Scientist: What surface does the binder cover?

Colleague: A mostly helical face of a CID domain-containing protein from Mesangiospermae, with aliphatic and aromatic side chains among some polar ones. All structures and outcomes here are computed, and none is confirmed by experiment.

Scientist: The target sequence is: MSTGFSAEIFVQKLAKLNIAQQSIETLSHWCIFHHRCCQEVVDIWNKDFHSAPQERKISLLYLANDIMQNSKKDGMRYIHEFLKVIAAALDDLFTNGDDFGRNVVKRLVRETYSCFYYLIL

The starting minibinder, 76 residues long, is: ERELIKAAFRENLFAQIIIAPDEEEFKKIIEEYKELLEELSGKKPEFDEEFFEKVEKEAEELFKELIKRRKEKKKQ

Structure prediction before any mutation:
């Protein structure tokens, strides 16, 4: 039984995303609630990322990080899907961004490693 | 789950390589992850030598491609 997920709704929510912590956390929670649709969520995220300007790419990366860190209690679905796309996204911002964008990537690389630390233990 | 853990190891290595400024840092990163693999293989048998050989080859290919793209960007 669908509980309100649709691609159009997610696209509309993504359009409102900004870097504010509350904006990231609110959309992250919504995505995690719809974890059964994780493949479609990540596919839409990825398409949006590669057409986005730098500020939006940064917001999208923080969203992906928050989803991966907080979805573990509901299983590894999002981690599995984001692992397919996250390296290419980081490469894009690092290669094409300015010094600010590159520094964001460096910071997120450390946080991405930490999200998998649980698996090592 | 075993495949997920191996994918996480690989993708964390790739993320570090993406931000490596030169071959010196690339080699340091490879050595650090080799040491991590040795620690993990004592705890988790899925981290064997065959796995790391494949991951290291993929990492070298990624780094070569990154360096090539960065050289082409500088020529502009």
């Amino acid at each position: 039984m669908s509980t309100g997920f649709s691609a159009e709704i997610f696209v509309q929510k993504l359009a409102k995303l900004n870097i504010a912590q509350q904006s990231i956390e609110t959309l992250s929670h919504w995505c995690i609630f719809h974890h059964r649709c994780c493949q479609e969520v990540v596919d839409i995220w990825n398409k949006d990322f590669h057409s986005a300007p730098q500020e939006r790419k940064i917001s999208l990366l923080y969203l992906a990080n928050d989803i991966m860190q907080n979805s573990k209690k509901d299983g590894m679905r999002y981690i599995h899907e984001f692992l397919k796309v996250i390296a290419a996204a980081l490469d894009d911002l690092f290669t094409n961004g300015d010094d600010f964008g590159r520094n964001v990537v460096k910071r997120l690389v450390r946080e991405t490693y930490s999200c998998f630390y649980y698996l090592i233990l | 789950e075993r495949e997920l853990i191996k994918a996480a190891f690989r993708e964390n290595l790739f993320a570090q390589i993406i931000i490596a400024p030169d071959e010196e840092e690339f080699k340091k990163i490879i050595e650090e992850y080799k040491e991590l693999l040795e620690e993990l293989s004592g705890k988790k048998p899925e981290f064997d030598e065959e796995f790391f050989e494949k991951v290291e080859k993929e990492a070298e290919e990624l780094f070569k491609e990154l360096i090539k793209r960065r050289k082409e960007k500088k020529k502009q």

I'm thinking about p.Glu11Gln + p.Asn12Gly + p.Lys44Tyr for the binder. Worth it?

Colleague: Probably not; binding is predicted to fall, so the starting design remains our baseline, the best so far. In the binder's first helix, Glu11 rests on target Leu83, while Asn12 hydrogen-bonds to the backbone of target Tyr113 and lies against Tyr113 and Phe116. Binder Lys44, in a loop, grazes the target's C-terminus. The variant has no reliable pose. Glycine removes Asn12's amide and may loosen the helix, but no mutation is isolated.

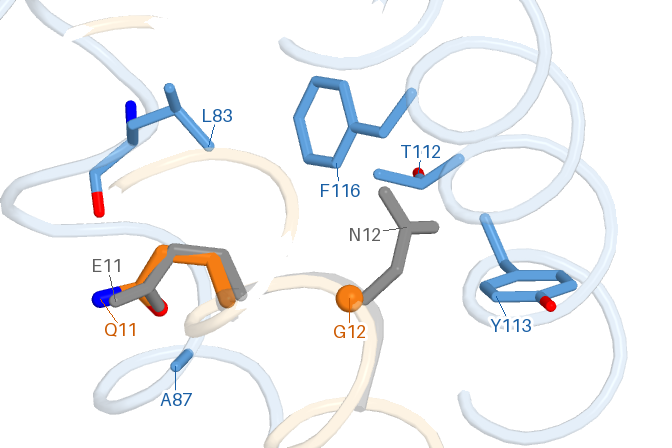
Binder p.Glu11Gln + p.Asn12Gly near target Leu83, Tyr113 and Phe116, with old side chains gray, new ones orange and target residues blue. Dashes in these pictures mark polar contacts in a single prediction; the text follows the consensus of the predictions, so the two can differ.

Scientist: Would p.Ile67Glu be considered an affinity-maturing change?

Colleague: No, it is predicted to erode affinity severely. Binder Ile67, in the third helix, has no consistent target contact, yet the variant cannot be placed confidently. Contacts don't explain this; perhaps the charge disturbs the binder's own fold.

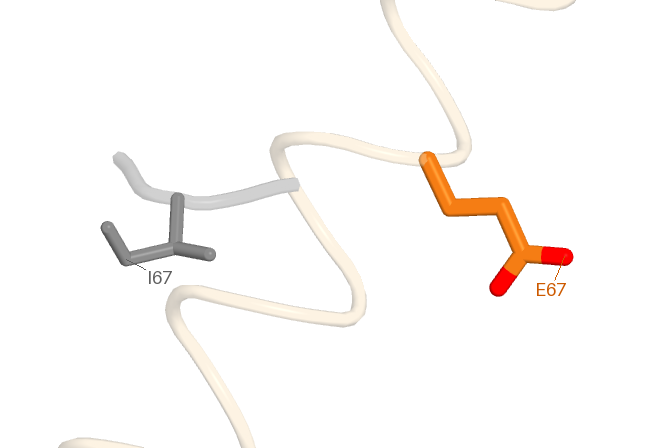
Binder p.Ile67Glu laid onto the baseline's pose, with no target residue close enough to draw.

Scientist: What's the verdict on p.Ala8Met?

Colleague: Neutral, with predicted binding about unchanged, so it isn't kept. Binder Ala8, in the first helix, skims target Leu83, Phe116 and Leu119. Methionine sits more firmly against Phe116 and Leu119, without evident benefit.

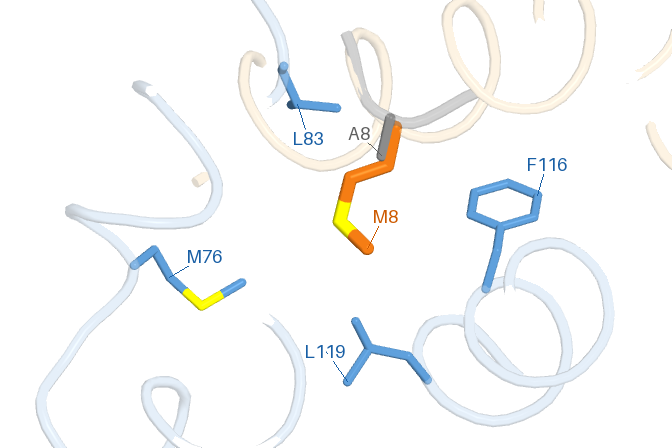
Binder p.Ala8Met with target Met76, Leu83, Phe116 and Leu119.

Scientist: Does p.Glu11Gln + p.Ala15Leu reduce the binder's affinity for the target?

Colleague: No, predicted affinity increases, and this becomes the baseline. Binder Gln11 keeps target Leu83 and adds Phe116. Further along the first helix, Ala15 meets only target Val109, whereas leucine also reaches Ala87, Thr112 and Phe116. Elsewhere, binder Phe9 gains target Ile120, binder Gln16 gains Tyr113, and binder Arg70 forms a salt bridge with Asp91. Leucine plausibly fills nonpolar space, though the mutations share the credit.

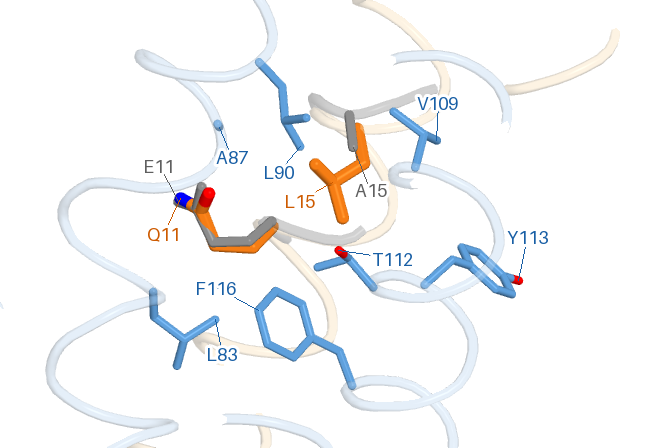
Binder p.Glu11Gln + p.Ala15Leu with target Leu83, Ala87, Val109, Thr112 and Phe116.

Scientist: Would the p.Ala8Leu variant bind better or worse than the baseline?

Colleague: Neither; it is predicted to bind about the same, so alanine stays. Binder Ala8 now already contacts target Phe116, Leu119 and Ile120, and leucine adds Leu83. Binder Ile5 gains target Ile120, and binder Gln11 hydrogen-bonds to Leu83's backbone. However, binder Leu15 loses target Val109 and binder Leu40 loses Ile120, so the changes may cancel.

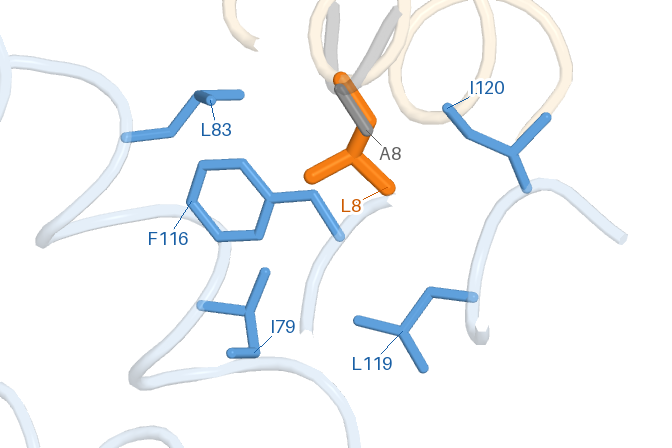
Binder p.Ala8Leu with target Leu83, Phe116, Leu119 and Ile120.

Scientist: How does p.Gln16Leu change affinity for the target?

Colleague: It is predicted to raise it, and is carried forward. Both side chains lie against target Tyr113 from the binder's first helix. With the partner unchanged, the likely explanation is that leucine suits an aromatic ring better than a polar amide, which is costly to take out of water.

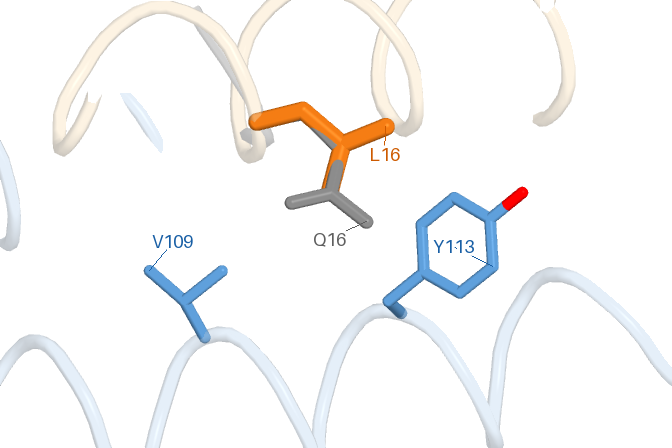
Binder p.Gln16Leu with target Val109 and Tyr113.

Scientist: Is p.Ala8Phe + p.Asn12Tyr + p.Ile18His worth making?

Colleague: Probably not; binding is predicted to fall sharply. In the baseline, binder Ala8 touches target Ile120, Asn12 makes its backbone hydrogen bond, and first-helix Ile18 nestles against target Ala87, Leu90, Asp91 and Phe94. No dependable pose emerges afterwards. The rings may crowd the interface, and histidine is more polar than isoleucine, but this step cannot separate those effects.

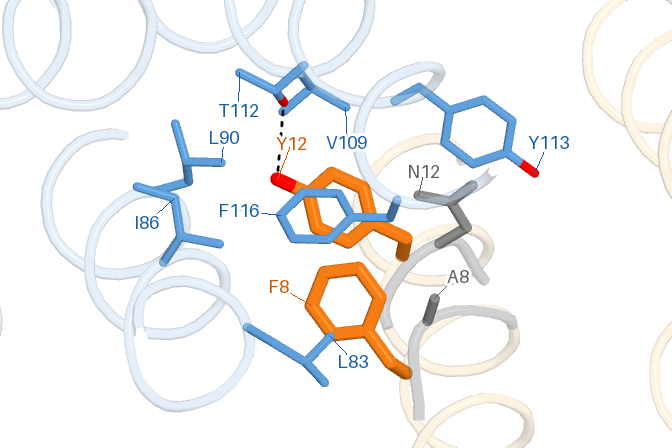
Binder p.Ala8Phe + p.Asn12Tyr with target Leu83, Thr112, Tyr113 and Phe116.

Scientist: Would p.Ile19Val count as affinity maturation?

Colleague: No, computed affinity stays flat, and isoleucine remains. Binder Ile19, late in the first helix, contacts target Phe94, Lys106 and Val109. Valine, one carbon smaller, gives up Val109, suggesting that this particular contact is dispensable.

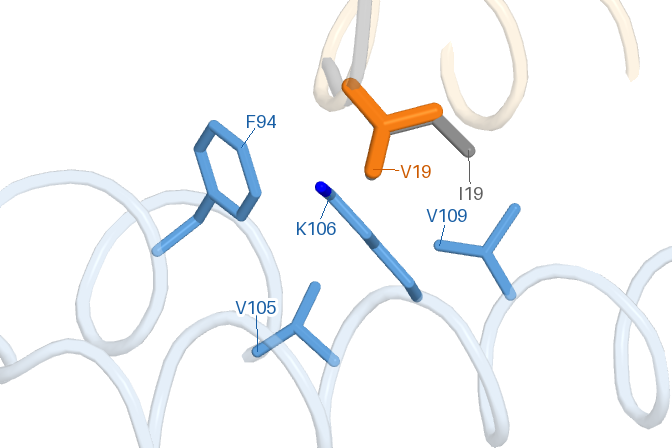
Binder p.Ile19Val with target Phe94, Val105, Lys106 and Val109.

Scientist: What's the verdict on p.Ala8Leu in the current baseline?

Colleague: Favourable: predicted binding improves, and it is kept. Here binder Ala8 contacts only target Ile120, while leucine also spans Leu83, Phe116 and Leu119. Binder Gln11 gains a hydrogen bond to Leu83's backbone, although binder Leu4 and Phe9 lose target Leu119 and Ile120, respectively. The same mutation is neutral without binder Leu16, so background matters; alanine's sparser contacts here may leave more to gain.

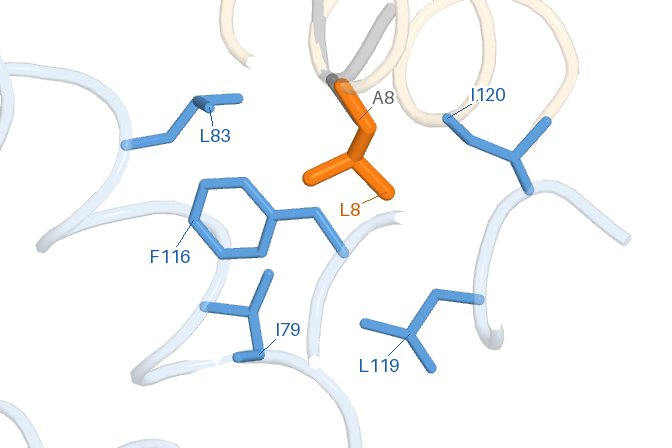
Binder p.Ala8Leu with target Ile79, Leu83, Phe116, Leu119 and Ile120.

Scientist: Does p.Ile5Lys + p.Asn12Gly + p.Leu16Asp reduce affinity?

Colleague: Yes, modelled affinity drops greatly. In the binder's first helix, Lys5 keeps isoleucine's contact with target Ile120 and adds a hydrogen bond to its backbone. But binder Gly12 loses the Tyr113 bond and only brushes Phe116, while binder Asp16 scarcely reaches target Val109 and Tyr113. Binder Leu15 regains Val109, and binder Lys44 loses a bond to Ile120's backbone. The weakened hold around Tyr113 is the likeliest cause.

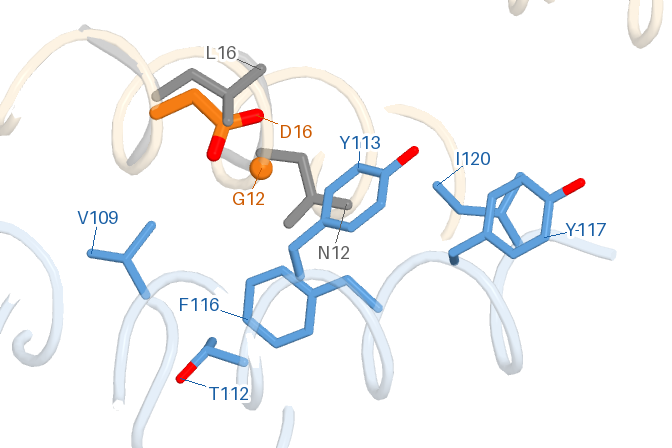
Binder p.Asn12Gly + p.Leu16Asp with target Val109, Tyr113 and Phe116.

Scientist: Would p.Glu31Lys bind better or worse than the baseline?

Colleague: About the same is expected, and it isn't adopted. Binder position 31, in the second helix, makes no lasting target contact with either charge, which probably explains the indifference.

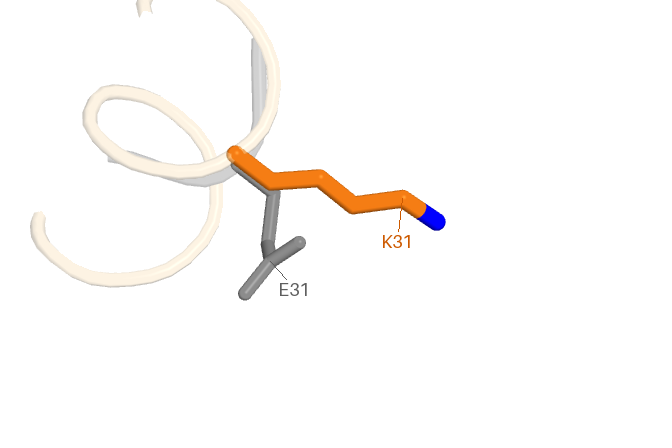
Binder p.Glu31Lys, with no target residue near enough to draw.

Scientist: How does p.Asn12Thr change affinity?

Colleague: It lowers predicted affinity substantially. Threonine still touches target Tyr113 and Phe116 but lacks the hydrogen bond to Tyr113's backbone, and binder Gln11 loses its bond to target Leu83. This step isolates position 12, suggesting that asparagine's reach and geometry matter beyond simply being polar.

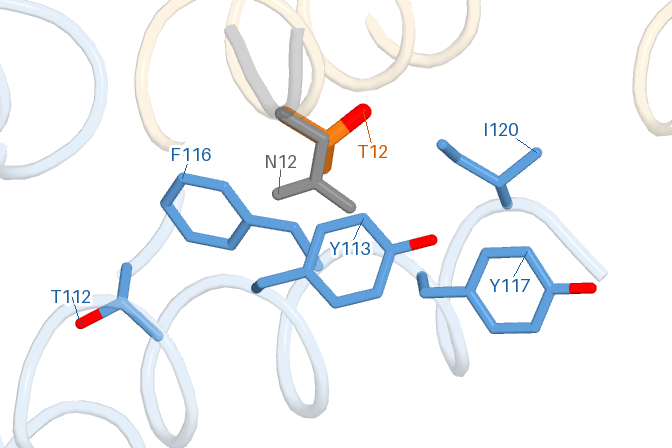
Binder p.Asn12Thr with target Thr112, Tyr113 and Phe116.

Scientist: I'm considering p.Leu8Ala + p.Leu15Asn + p.Lys44Tyr. Worth it?

Colleague: Probably not; a large loss of binding is predicted. In the baseline, binder Leu8 covers its nonpolar patch, Leu15 meets target Ala87, Thr112 and Phe116, and binder Lys44 bonds to target Ile120's backbone. The variant's placement is uncertain. Shrinking one leucine and making the other polar probably sacrifices hydrophobic burial, and losing the lysine may contribute.

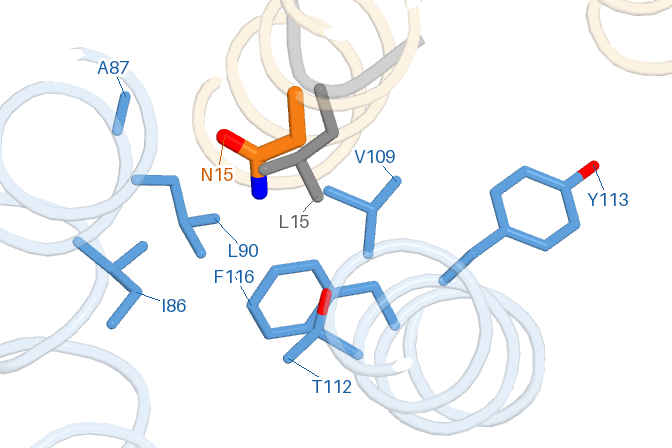
Binder p.Leu15Asn with target Ala87, Val109, Thr112 and Phe116.

Scientist: Is p.Leu16Pro an affinity-maturing change?

Colleague: No, it erodes computed affinity heavily. Binder Leu16 leans on target Tyr113, and the proline variant finds no convincing pose. Proline lacks the backbone NH used in helical hydrogen bonding, so it may distort the first helix.

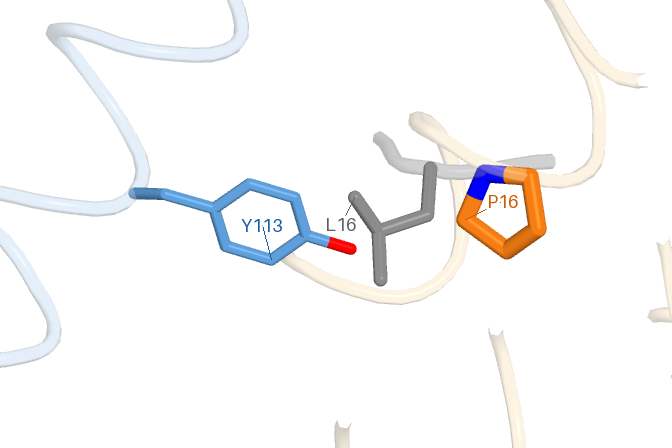
Binder p.Leu16Pro with target Tyr113.

Scientist: What's the verdict on p.Leu16Trp + p.Ile19Glu?

Colleague: Unfavourable, with much weaker predicted binding. These replace the binder's leucine against target Tyr113 and its isoleucine against Phe94, Lys106 and Val109, leaving no trustworthy pose. Tryptophan may be too bulky, or glutamate may bury a charge despite target Lys106 nearby.

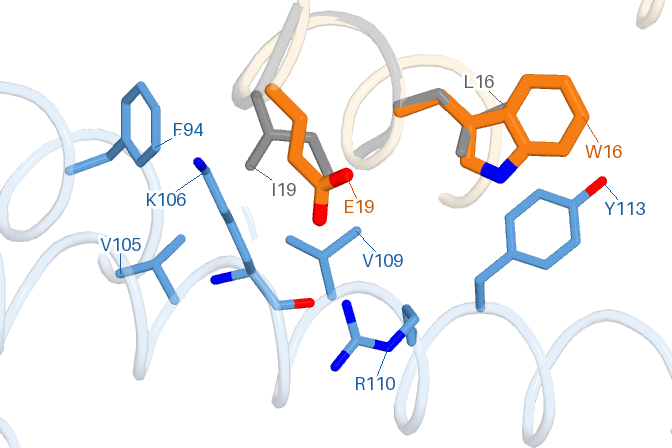
Binder p.Leu16Trp + p.Ile19Glu laid onto the baseline's pose, with target Phe94, Lys106, Val109 and Tyr113.

Scientist: Does p.Ile5Lys + p.Ala7Glu + p.Gly42Lys reduce affinity?

Colleague: No, predicted affinity increases, and all three join the baseline. Binder Lys5 retains the contact with target Ile120 and hydrogen-bonds to its backbone. First-helix Glu7 settles against target Leu83, which alanine only grazes. Binder position 42, in the second helix, has no regular target contact either way. Binder Lys44 shifts its backbone bond from target Ile120 to Leu121, and binder Gln11 loses its Leu83 bond. Lysines may suit the backbone oxygens at the target's end, but no mutation earns individual credit.

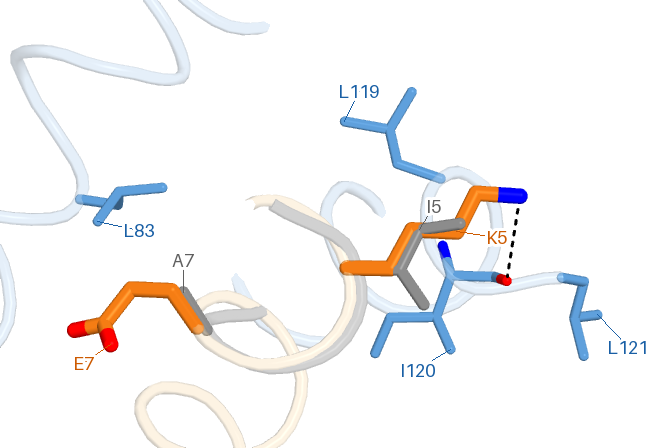
Binder p.Ile5Lys + p.Ala7Glu with target Leu83, Leu119, Ile120 and Leu121.

Scientist: Would p.Leu8Glu bind better or worse than that baseline?

Colleague: Far worse, by prediction. Binder Leu8 sits among target Leu83, Phe116, Leu119 and Ile120, and with glutamate the complex has no well-defined arrangement. Those nonpolar side chains presumably offer a buried carboxylate no compensation for lost water.

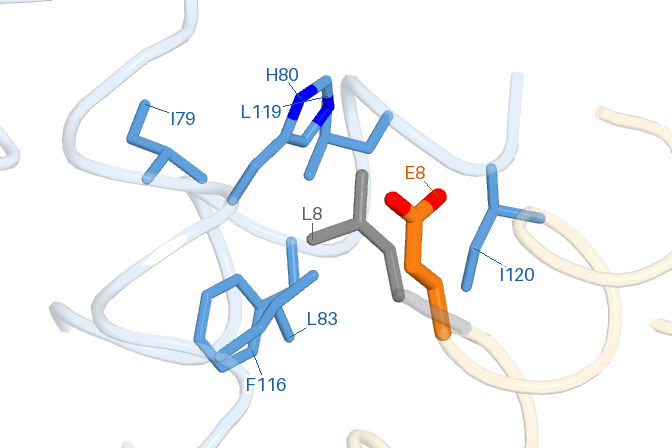
Binder p.Leu8Glu with target Leu83, Phe116, Leu119 and Ile120.

Scientist: How does p.Leu8Gln + p.Lys44Phe + p.Arg70Lys change affinity?

Colleague: It is expected to lower it steeply. Beforehand, binder Leu8 occupies that same patch, Lys44 touches and bonds to target Leu121, and third-helix Arg70 lies against target Phe94. The new contacts cannot be modelled reliably. A polar residue at position 8 may again be costly, and phenylalanine cannot make lysine's hydrogen bond, but the effects are entangled.

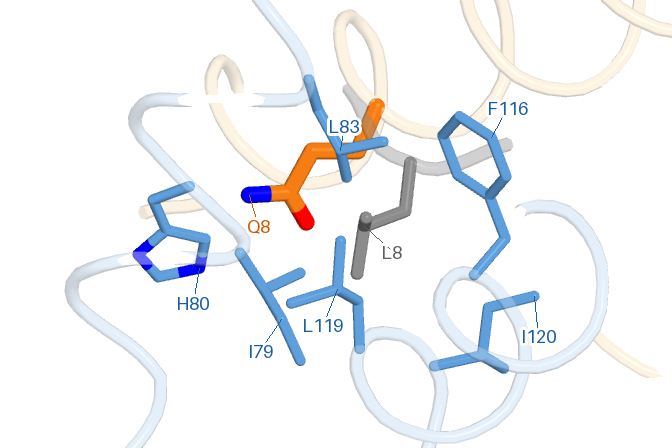
Binder p.Leu8Gln with target Leu83, Phe116, Leu119 and Ile120.

Scientist: Which design is best overall?

Colleague: The one carrying p.Ile5Lys + p.Ala7Glu + p.Ala8Leu + p.Glu11Gln + p.Ala15Leu + p.Gln16Leu + p.Gly42Lys. It is predicted to bind far better than the start, with a confidently modelled interface.

Its sequence is: ERELKKELFRQNLFLLIIIAPDEEEFKKIIEEYKELLEELSKKKPEFDEEFFEKVEKEAEELFKELIKRRKEKKKQ

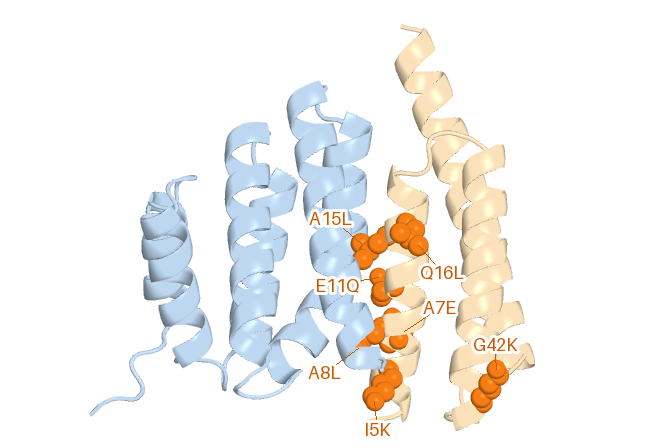
The whole final complex, target pale blue and binder pale orange, with side chains that differ from the start as orange spheres.

Scientist: So what does this target want from a binder?

Colleague: The predictions favor a hydrophobic face on the binder's first helix around Asn12, which hydrogen-bonds to target Tyr113's backbone. Leucine suits binder position 16, against Tyr113, and in that background position 8, among target Leu83, Phe116, Leu119 and Ile120. Binder Leu15 fits too, though its gain comes jointly with Gln11. Binder Ile18 and Ile19 cover the region around target Phe94, with valine tolerated at 19.

At the edges, the favored design uses long polar side chains: binder Lys5 and Lys44 bond to the target's terminal backbone, and binder Arg69 pairs with target Asp91. The predictions argue against replacing binder Asn12, putting glutamate at 8 or 67, or putting proline at 16. Polar residues at 15, 16 or 19 and bulky rings along the first helix also look risky, though that evidence comes mostly from combined mutations.